User: The target is a DUF4180 domain-containing protein from Bacteroidota.

Target sequence: MEFIEHKTKNGLVVEVKTDLVLKELQDFIDILGNAYYLGANGIVVQSQDLHNDFFELKTKLAGEILQKFSNYRQKLAIIGNYDNIESKSLNDFIRESNKFGNILFVSCLEDAFVSLQ

Starting minibinder sequence: SYYGAEPGELGPEERVIFMIPAGVLQQRIMQVYEAALREGLSEEEINRRVAELREYFSRYLSEEVLDEIFEIMREDYEEELAQ

All structures and effects here are computed predictions, not experimental measurements.

The binder's Glu13, in helix 1, lies against target Gly80, Asn81 and Tyr82 and hydrogen-bonds to the Asn81 backbone. Is E13M a gain-of-affinity mutation?

Model: No, predicted affinity is about unchanged, so the starting design remains the running best. Met13 touches only target Asn81 and makes no hydrogen bond. New contacts nearby, such as binder Val16 with target Tyr82, may offset the loss.

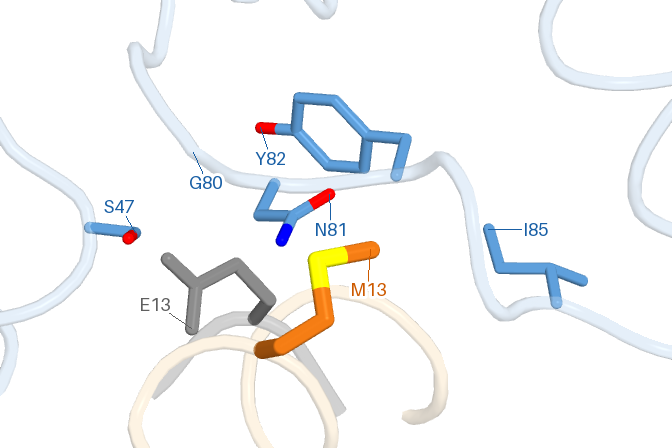
E13M beside target Ser47, Gly80, Asn81, Tyr82 and Ile85, with the old side chain gray, the new one orange and target residues blue. Throughout, dashed lines are the polar contacts of just the one model drawn; some don't hold up in repeat predictions, and the text doesn't count them.

User: Binder Gly4 is a loop residue without steady target contact, while Ile17 in helix 1 meets target Tyr82, Ile85, Leu90 and Ile94. How would G4P with I17V change the interaction?

Model: The pair is predicted to strengthen it, and this variant becomes the running best. Val17 keeps those partners and adds target Phe105, while Pro4 still has no steady contact. Valine may fit this hydrophobic patch better, or proline may stiffen the loop, but their effects can't be separated.

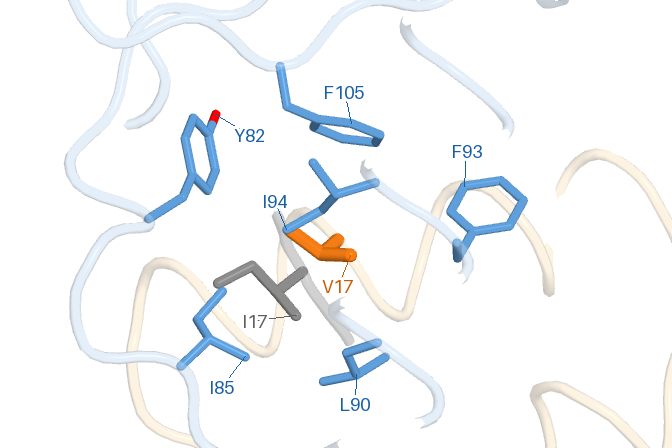
I17V among target Tyr82, Ile85, Leu90, Phe93, Ile94 and Phe105.

User: Binder Glu13 still meets target Gly80, Asn81 and Tyr82, and binder Phe18 grazes target Leu90. What happens to binding with E13K and F18A?

Model: Predicted binding deteriorates. Lys13 retains target Gly80 and Asn81 but loses Tyr82 and the backbone hydrogen bond, and Ala18 still grazes target Leu90. The charge reversal, the missing aromatic ring or both could be responsible.

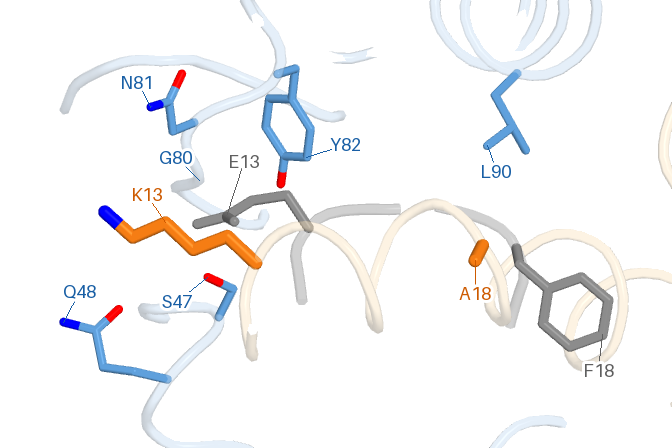
E13K and F18A with target Ser47, Gln48, Gly80, Asn81, Tyr82 and Leu90.

User: That leaves binder Glu13 with its original contacts. Sort E13M, now alongside Pro4 and Val17, into one of three bins: stronger binder, weaker binder or no change.

Model: Stronger binder, as modelled, and E13M joins the running best. This time methionine touches target Ser47, Gly80, Asn81 and Tyr82, so broader packing plausibly outweighs the lost hydrogen bond. The same mutation is neutral in the starting design, which suggests that its value depends on the surrounding sequence.

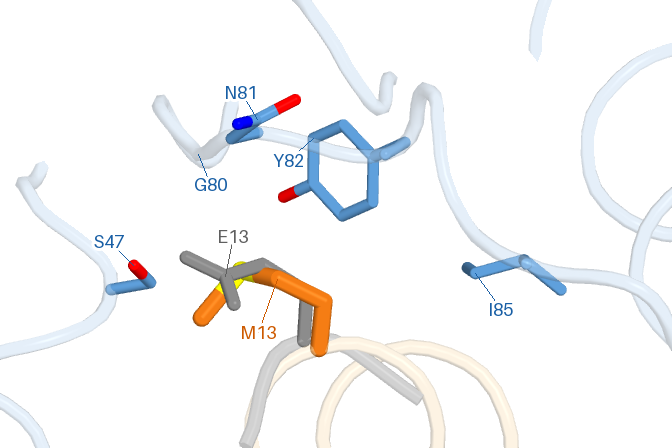
E13M with target Ser47, Gly80, Asn81, Tyr82 and Ile85.

User: Binder Met19 in helix 1 sits against target Phe54, Phe55, Leu57 and Ala62, and binder Glu68 in helix 3 touches that same leucine. Does M19L with E68V gain affinity?

Model: No, predicted affinity falls sharply. Leu19 keeps the other partners but loses target Leu57, and Val68 has no steady contact. Withdrawing both side chains from that leucine may be the cost, though neither mutation is isolated here.

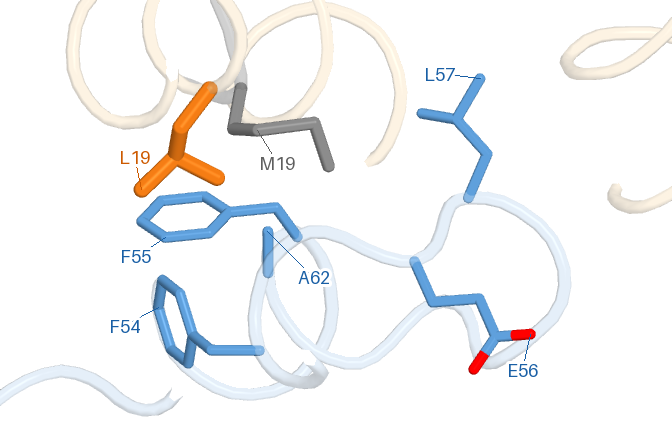
M19L beside target Phe54, Phe55, Glu56, Leu57 and Ala62.

User: How would M19F alone, replacing that same methionine, change the interaction?

Model: It is predicted to weaken it greatly. Phe19 touches target Phe55 and Leu57 but loses Phe54 and Ala62. Being hydrophobic is apparently not enough: flexible methionine probably follows this surface in a way a rigid ring cannot.

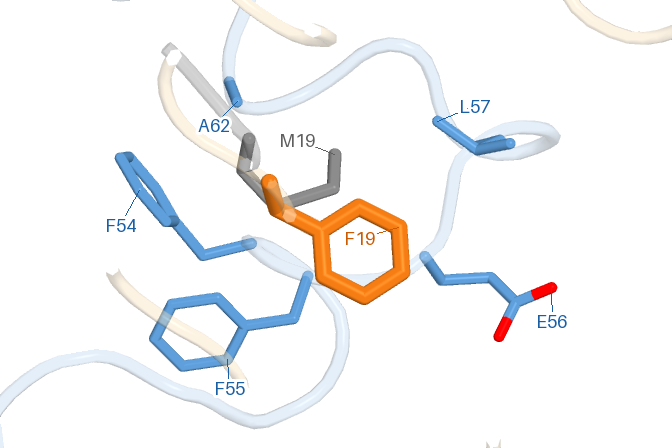
M19F beside target Phe54, Phe55, Glu56, Leu57 and Ala62.

User: Binder Arg15, in helix 1, rests on target Phe55. What happens when the binder carries R15T?

Model: Binding is expected to deteriorate. Thr15 still touches that ring, but binder Met19, Ile20 and Gln27 lose target Ala62, Leu66 and Gly63, respectively. Threonine branches near the backbone and suits helices poorly, so it may disturb how this helix sits.

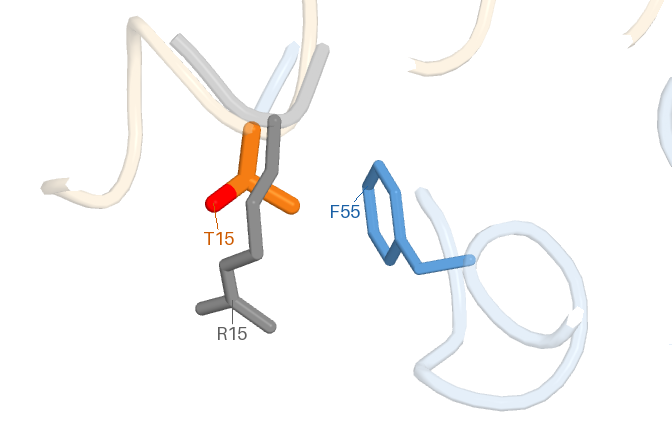
R15T next to target Phe55.

User: Binder Pro21 lies within helix 1, against target Phe93. Does P21A make a stronger binder, a weaker one or no change?

Model: A stronger binder by prediction, and P21A is carried into the running best. Ala21 keeps the contact, while binder Met13 gains target Ile85 and binder Ile20 gains target Ile78. Alanine restores the backbone amide hydrogen that proline lacks, probably allowing a more regular helix while staying small.

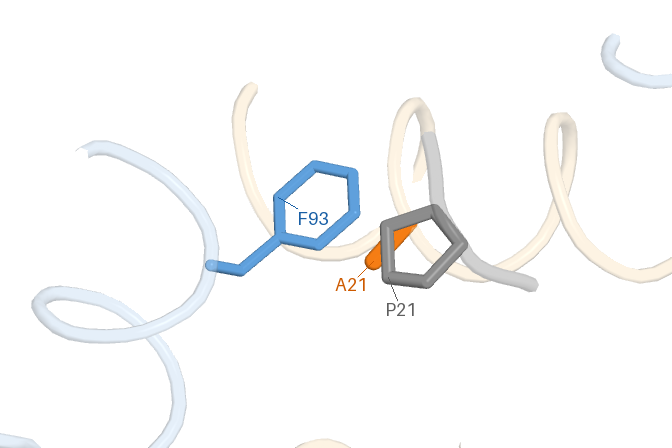
P21A next to target Phe93.

User: Ala5, in the binder's opening loop, has no steady target contact. Is A5P a gain-of-affinity mutation?

Model: No, computed affinity is about the same, so it isn't kept. Pro5 reaches target Ser87 and Leu90, and binder Pro4 reaches target Ser89, while binder Met13 loses target Asn81. These peripheral loop contacts seem to add little.

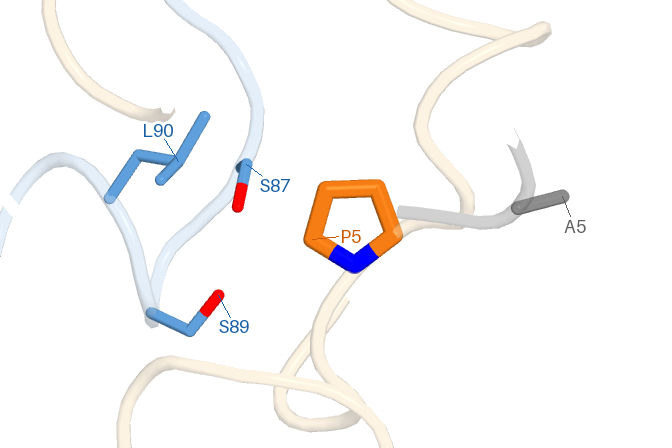
A5P with target Ser87, Ser89 and Leu90, the old binder overlaid on the new pose.

User: Binder Val24 in helix 1 lightly brushes target Leu66, Phe93 and Ile103. How would V24A change the interaction?

Model: It likely wouldn't change it, by the prediction. Ala24 still brushes target Leu66 and Phe93, and the lost Ile103 contact is probably too faint to matter.

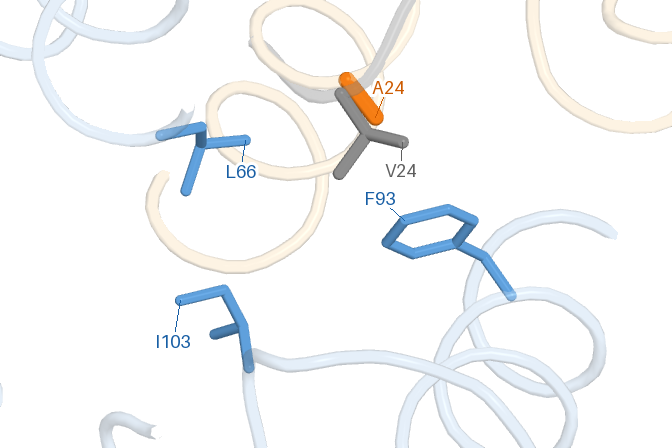
V24A with target Leu66, Phe93 and Ile103.

User: Binder Arg59 in helix 2 only just reaches target Ser89. What happens to binding with R59L?

Model: Predicted binding stays level. Leu59 makes the same marginal contact, suggesting that the interface depends little on this charge.

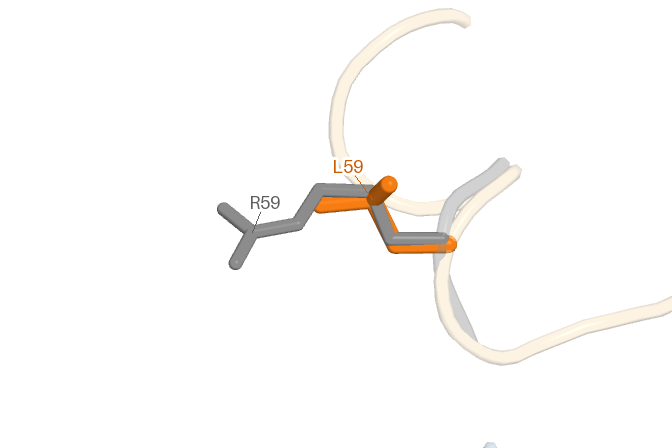
R59L, with no target residue close enough to draw.

User: Binder Gly23 in helix 1 skims target Ala62, Gly63 and Leu66. Which bin fits G23E: stronger, weaker or no change?

Model: Weaker, as modelled. Glu23 presses against target Gly63 and Leu66, the binder shifts position, and its Met13 loses target Gly80, Asn81 and Ile85. The helices probably approach too closely here to admit a long, charged side chain without moving.

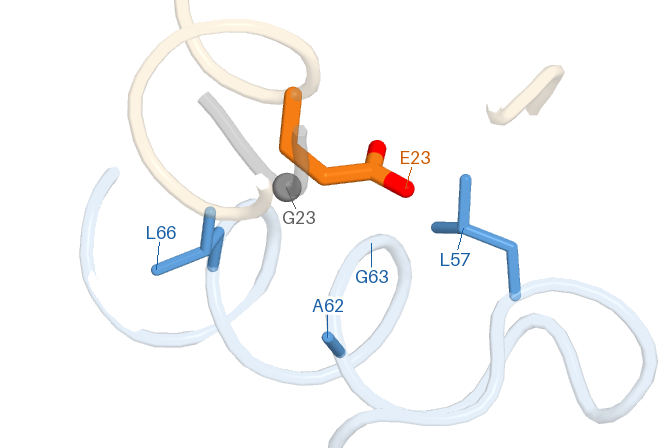
G23E facing target Leu57, Ala62, Gly63 and Leu66.

User: Binder Met13 now touches target Ser47, Gly80, Asn81, Tyr82 and Ile85. Does M13K raise affinity?

Model: No, predicted affinity is essentially unchanged, and methionine stays. Lys13 keeps only target Asn81 and Ile85 but hydrogen-bonds to the target's Asp83 backbone. That bond may compensate for the reduced packing.

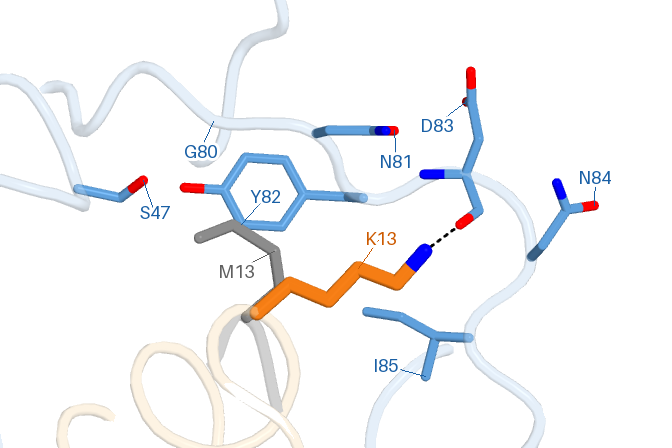
M13K with target Ser47, Gly80, Asn81, Tyr82, Asp83, Asn84 and Ile85.

User: Binder Arg15 now only grazes target Asn52, and binder Val65 in helix 3 grazes target Leu57. How would R15W with V65A change the interaction?

Model: They are expected to leave it much as it is. Trp15 brushes target His51, Asn52 and Phe55, and Ala65 has no steady contact. The large ring apparently finds nowhere to bury itself, although opposing effects of the two mutations can't be excluded.

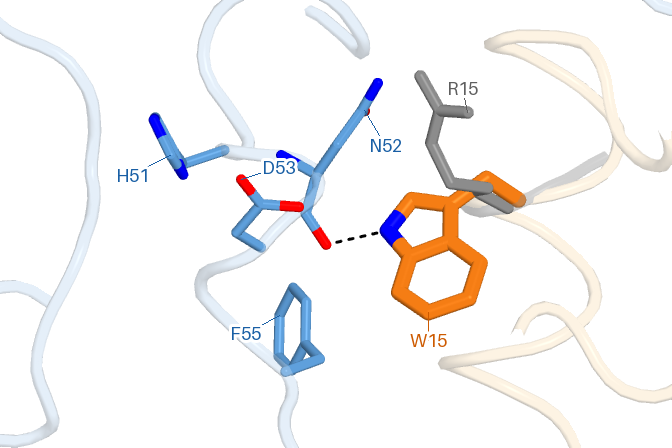
R15W near target His51, Asn52, Asp53 and Phe55.

User: Binder Tyr56 in helix 2 makes slight contact with target Glu96. What happens to binding with Y56F?

Model: Modelled binding stays level. Phe56 lacks the hydroxyl and has no steady target contact. Although tyrosine hydrogen-bonds to that glutamate in the starting design, its hydroxyl seems dispensable in the running best.

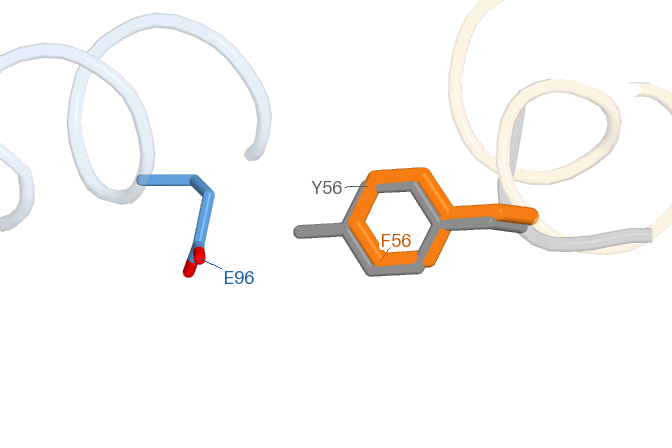
Y56F near target Glu96.

User: Tyr3 in the binder's opening loop skims target Ser89. Is Y3F stronger, weaker or no change?

Model: No change is predicted. Phe3 makes no steady contact, and so faint a touch probably contributes little to begin with.

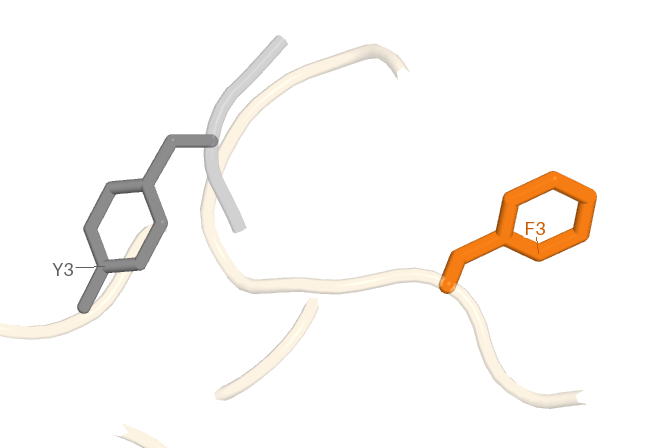
Y3F, the old binder overlaid on the new pose, with no target residue close enough to draw.

User: In helix 1, binder Ala22 grazes target Leu57, and binder Gln27 lies against target Leu66 and Gln67. Is A22G with Q27F a gain in affinity?

Model: No, computed affinity holds about steady. Gly22 keeps its light contact, and Phe27 adds target Ser70. Target Gln67 now hydrogen-bonds to binder Glu34 instead of Gln31. The extra packing may be worth little, or glycine's flexibility may cancel it.

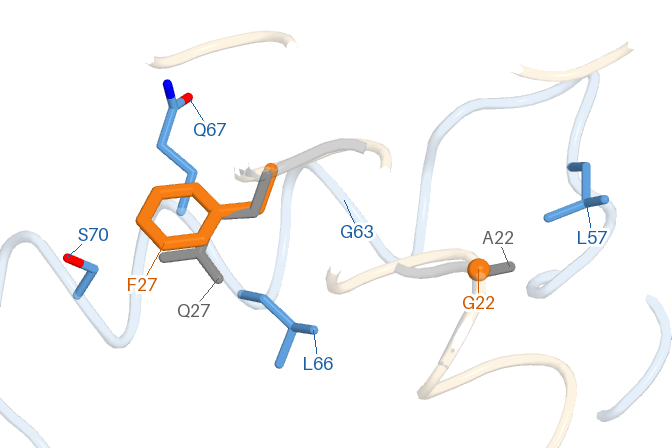
Q27F and A22G with target Leu57, Gly63, Leu66, Gln67 and Ser70.

User: Binder Ala21 rests against target Phe93. How would A21W change the interaction?

Model: It would weaken it, according to the prediction. Trp21 still touches that phenylalanine but finds no further partner, and binder Met13 loses target Ile85. The bulky ring may nudge the helix away from the fit that alanine allows.

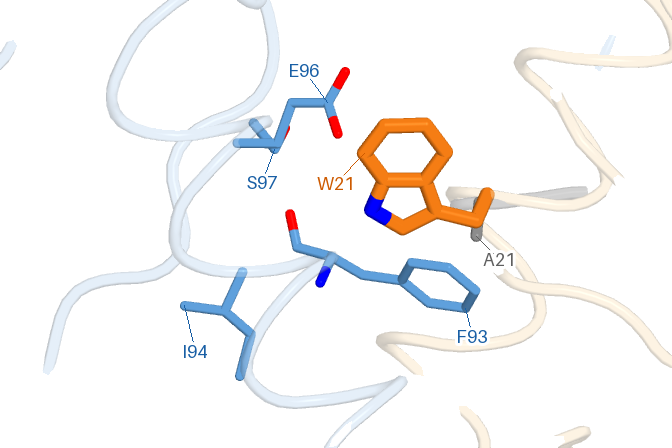
A21W beside target Phe93, Ile94, Glu96 and Ser97.

User: Binder Gln26 in helix 1 touches target Lys60 and Gly63 and hydrogen-bonds to the Leu57 and Gly63 backbones. Binder Glu68 touches target Leu57. What happens with Q26E and E68K?

Model: Predicted binding stays level, so neither is kept. Glu26 retains its contacts except the bond to target Leu57, and Lys68 has no steady contact. Attraction between the new glutamate and target Lys60 might balance those losses.

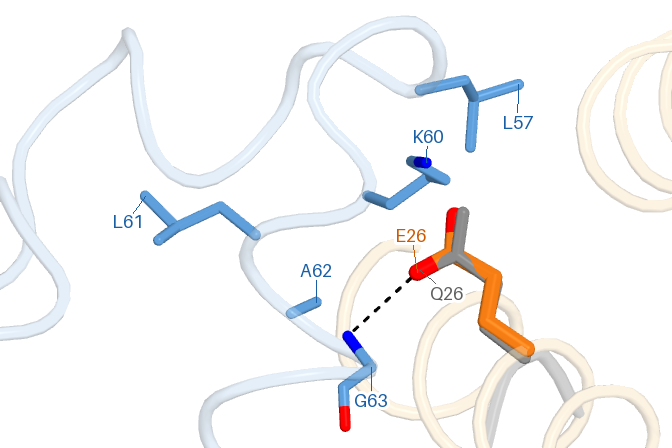
Q26E with target Leu57, Lys60, Leu61, Ala62 and Gly63.

User: Which design is best overall?

Model: The one carrying G4P, E13M, I17V and P21A. It is predicted to bind far better than the start, and its interface is modelled with confidence.

Final sequence: SYYPAEPGELGPMERVVFMIAAGVLQQRIMQVYEAALREGLSEEEINRRVAELREYFSRYLSEEVLDEIFEIMREDYEEELAQ

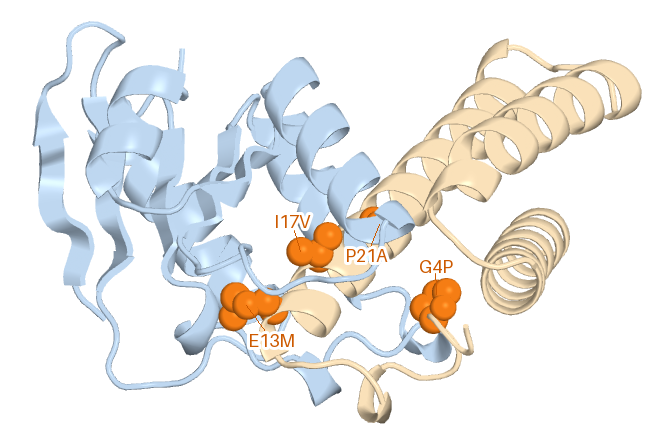
The final complex, with the target pale blue, the binder pale orange and side chains that differ from the start as orange spheres.

User: What does this target want from a binder?

Model: The predictions favor a helix with a closely fitting hydrophobic face. Binder Val16, Val17, Ile20 and Ala21 cover the patch formed by target Ile78, Tyr82, Leu90, Phe93, Ile94, Ile103 and Phe105. Binder Met13 lies along the target's loop from Gly80 to Ile85, where lysine does about as well. Position 19 favors flexible methionine beside target Phe55.

Further along, the modelled interface is more polar. Binder Gln26 hydrogen-bonds to the target backbone, and binder Gln31 to target Gln67. From helix 3, binder Ile69 and Ile72 cover target Leu57, and binder Asp76 forms a salt bridge with target Lys60.

The predictions favor keeping binder positions 21 and 23 small. They argue against proline or tryptophan at 21, glutamate at 23, threonine at 15 and E13K with F18A, and most strongly against phenylalanine at 19 or M19L with E68V. The mutations at the loosely engaged positions 3, 5, 24, 56 and 59 make little predicted difference, so the fit of helix 1 appears to matter more than extra contacts at the edge.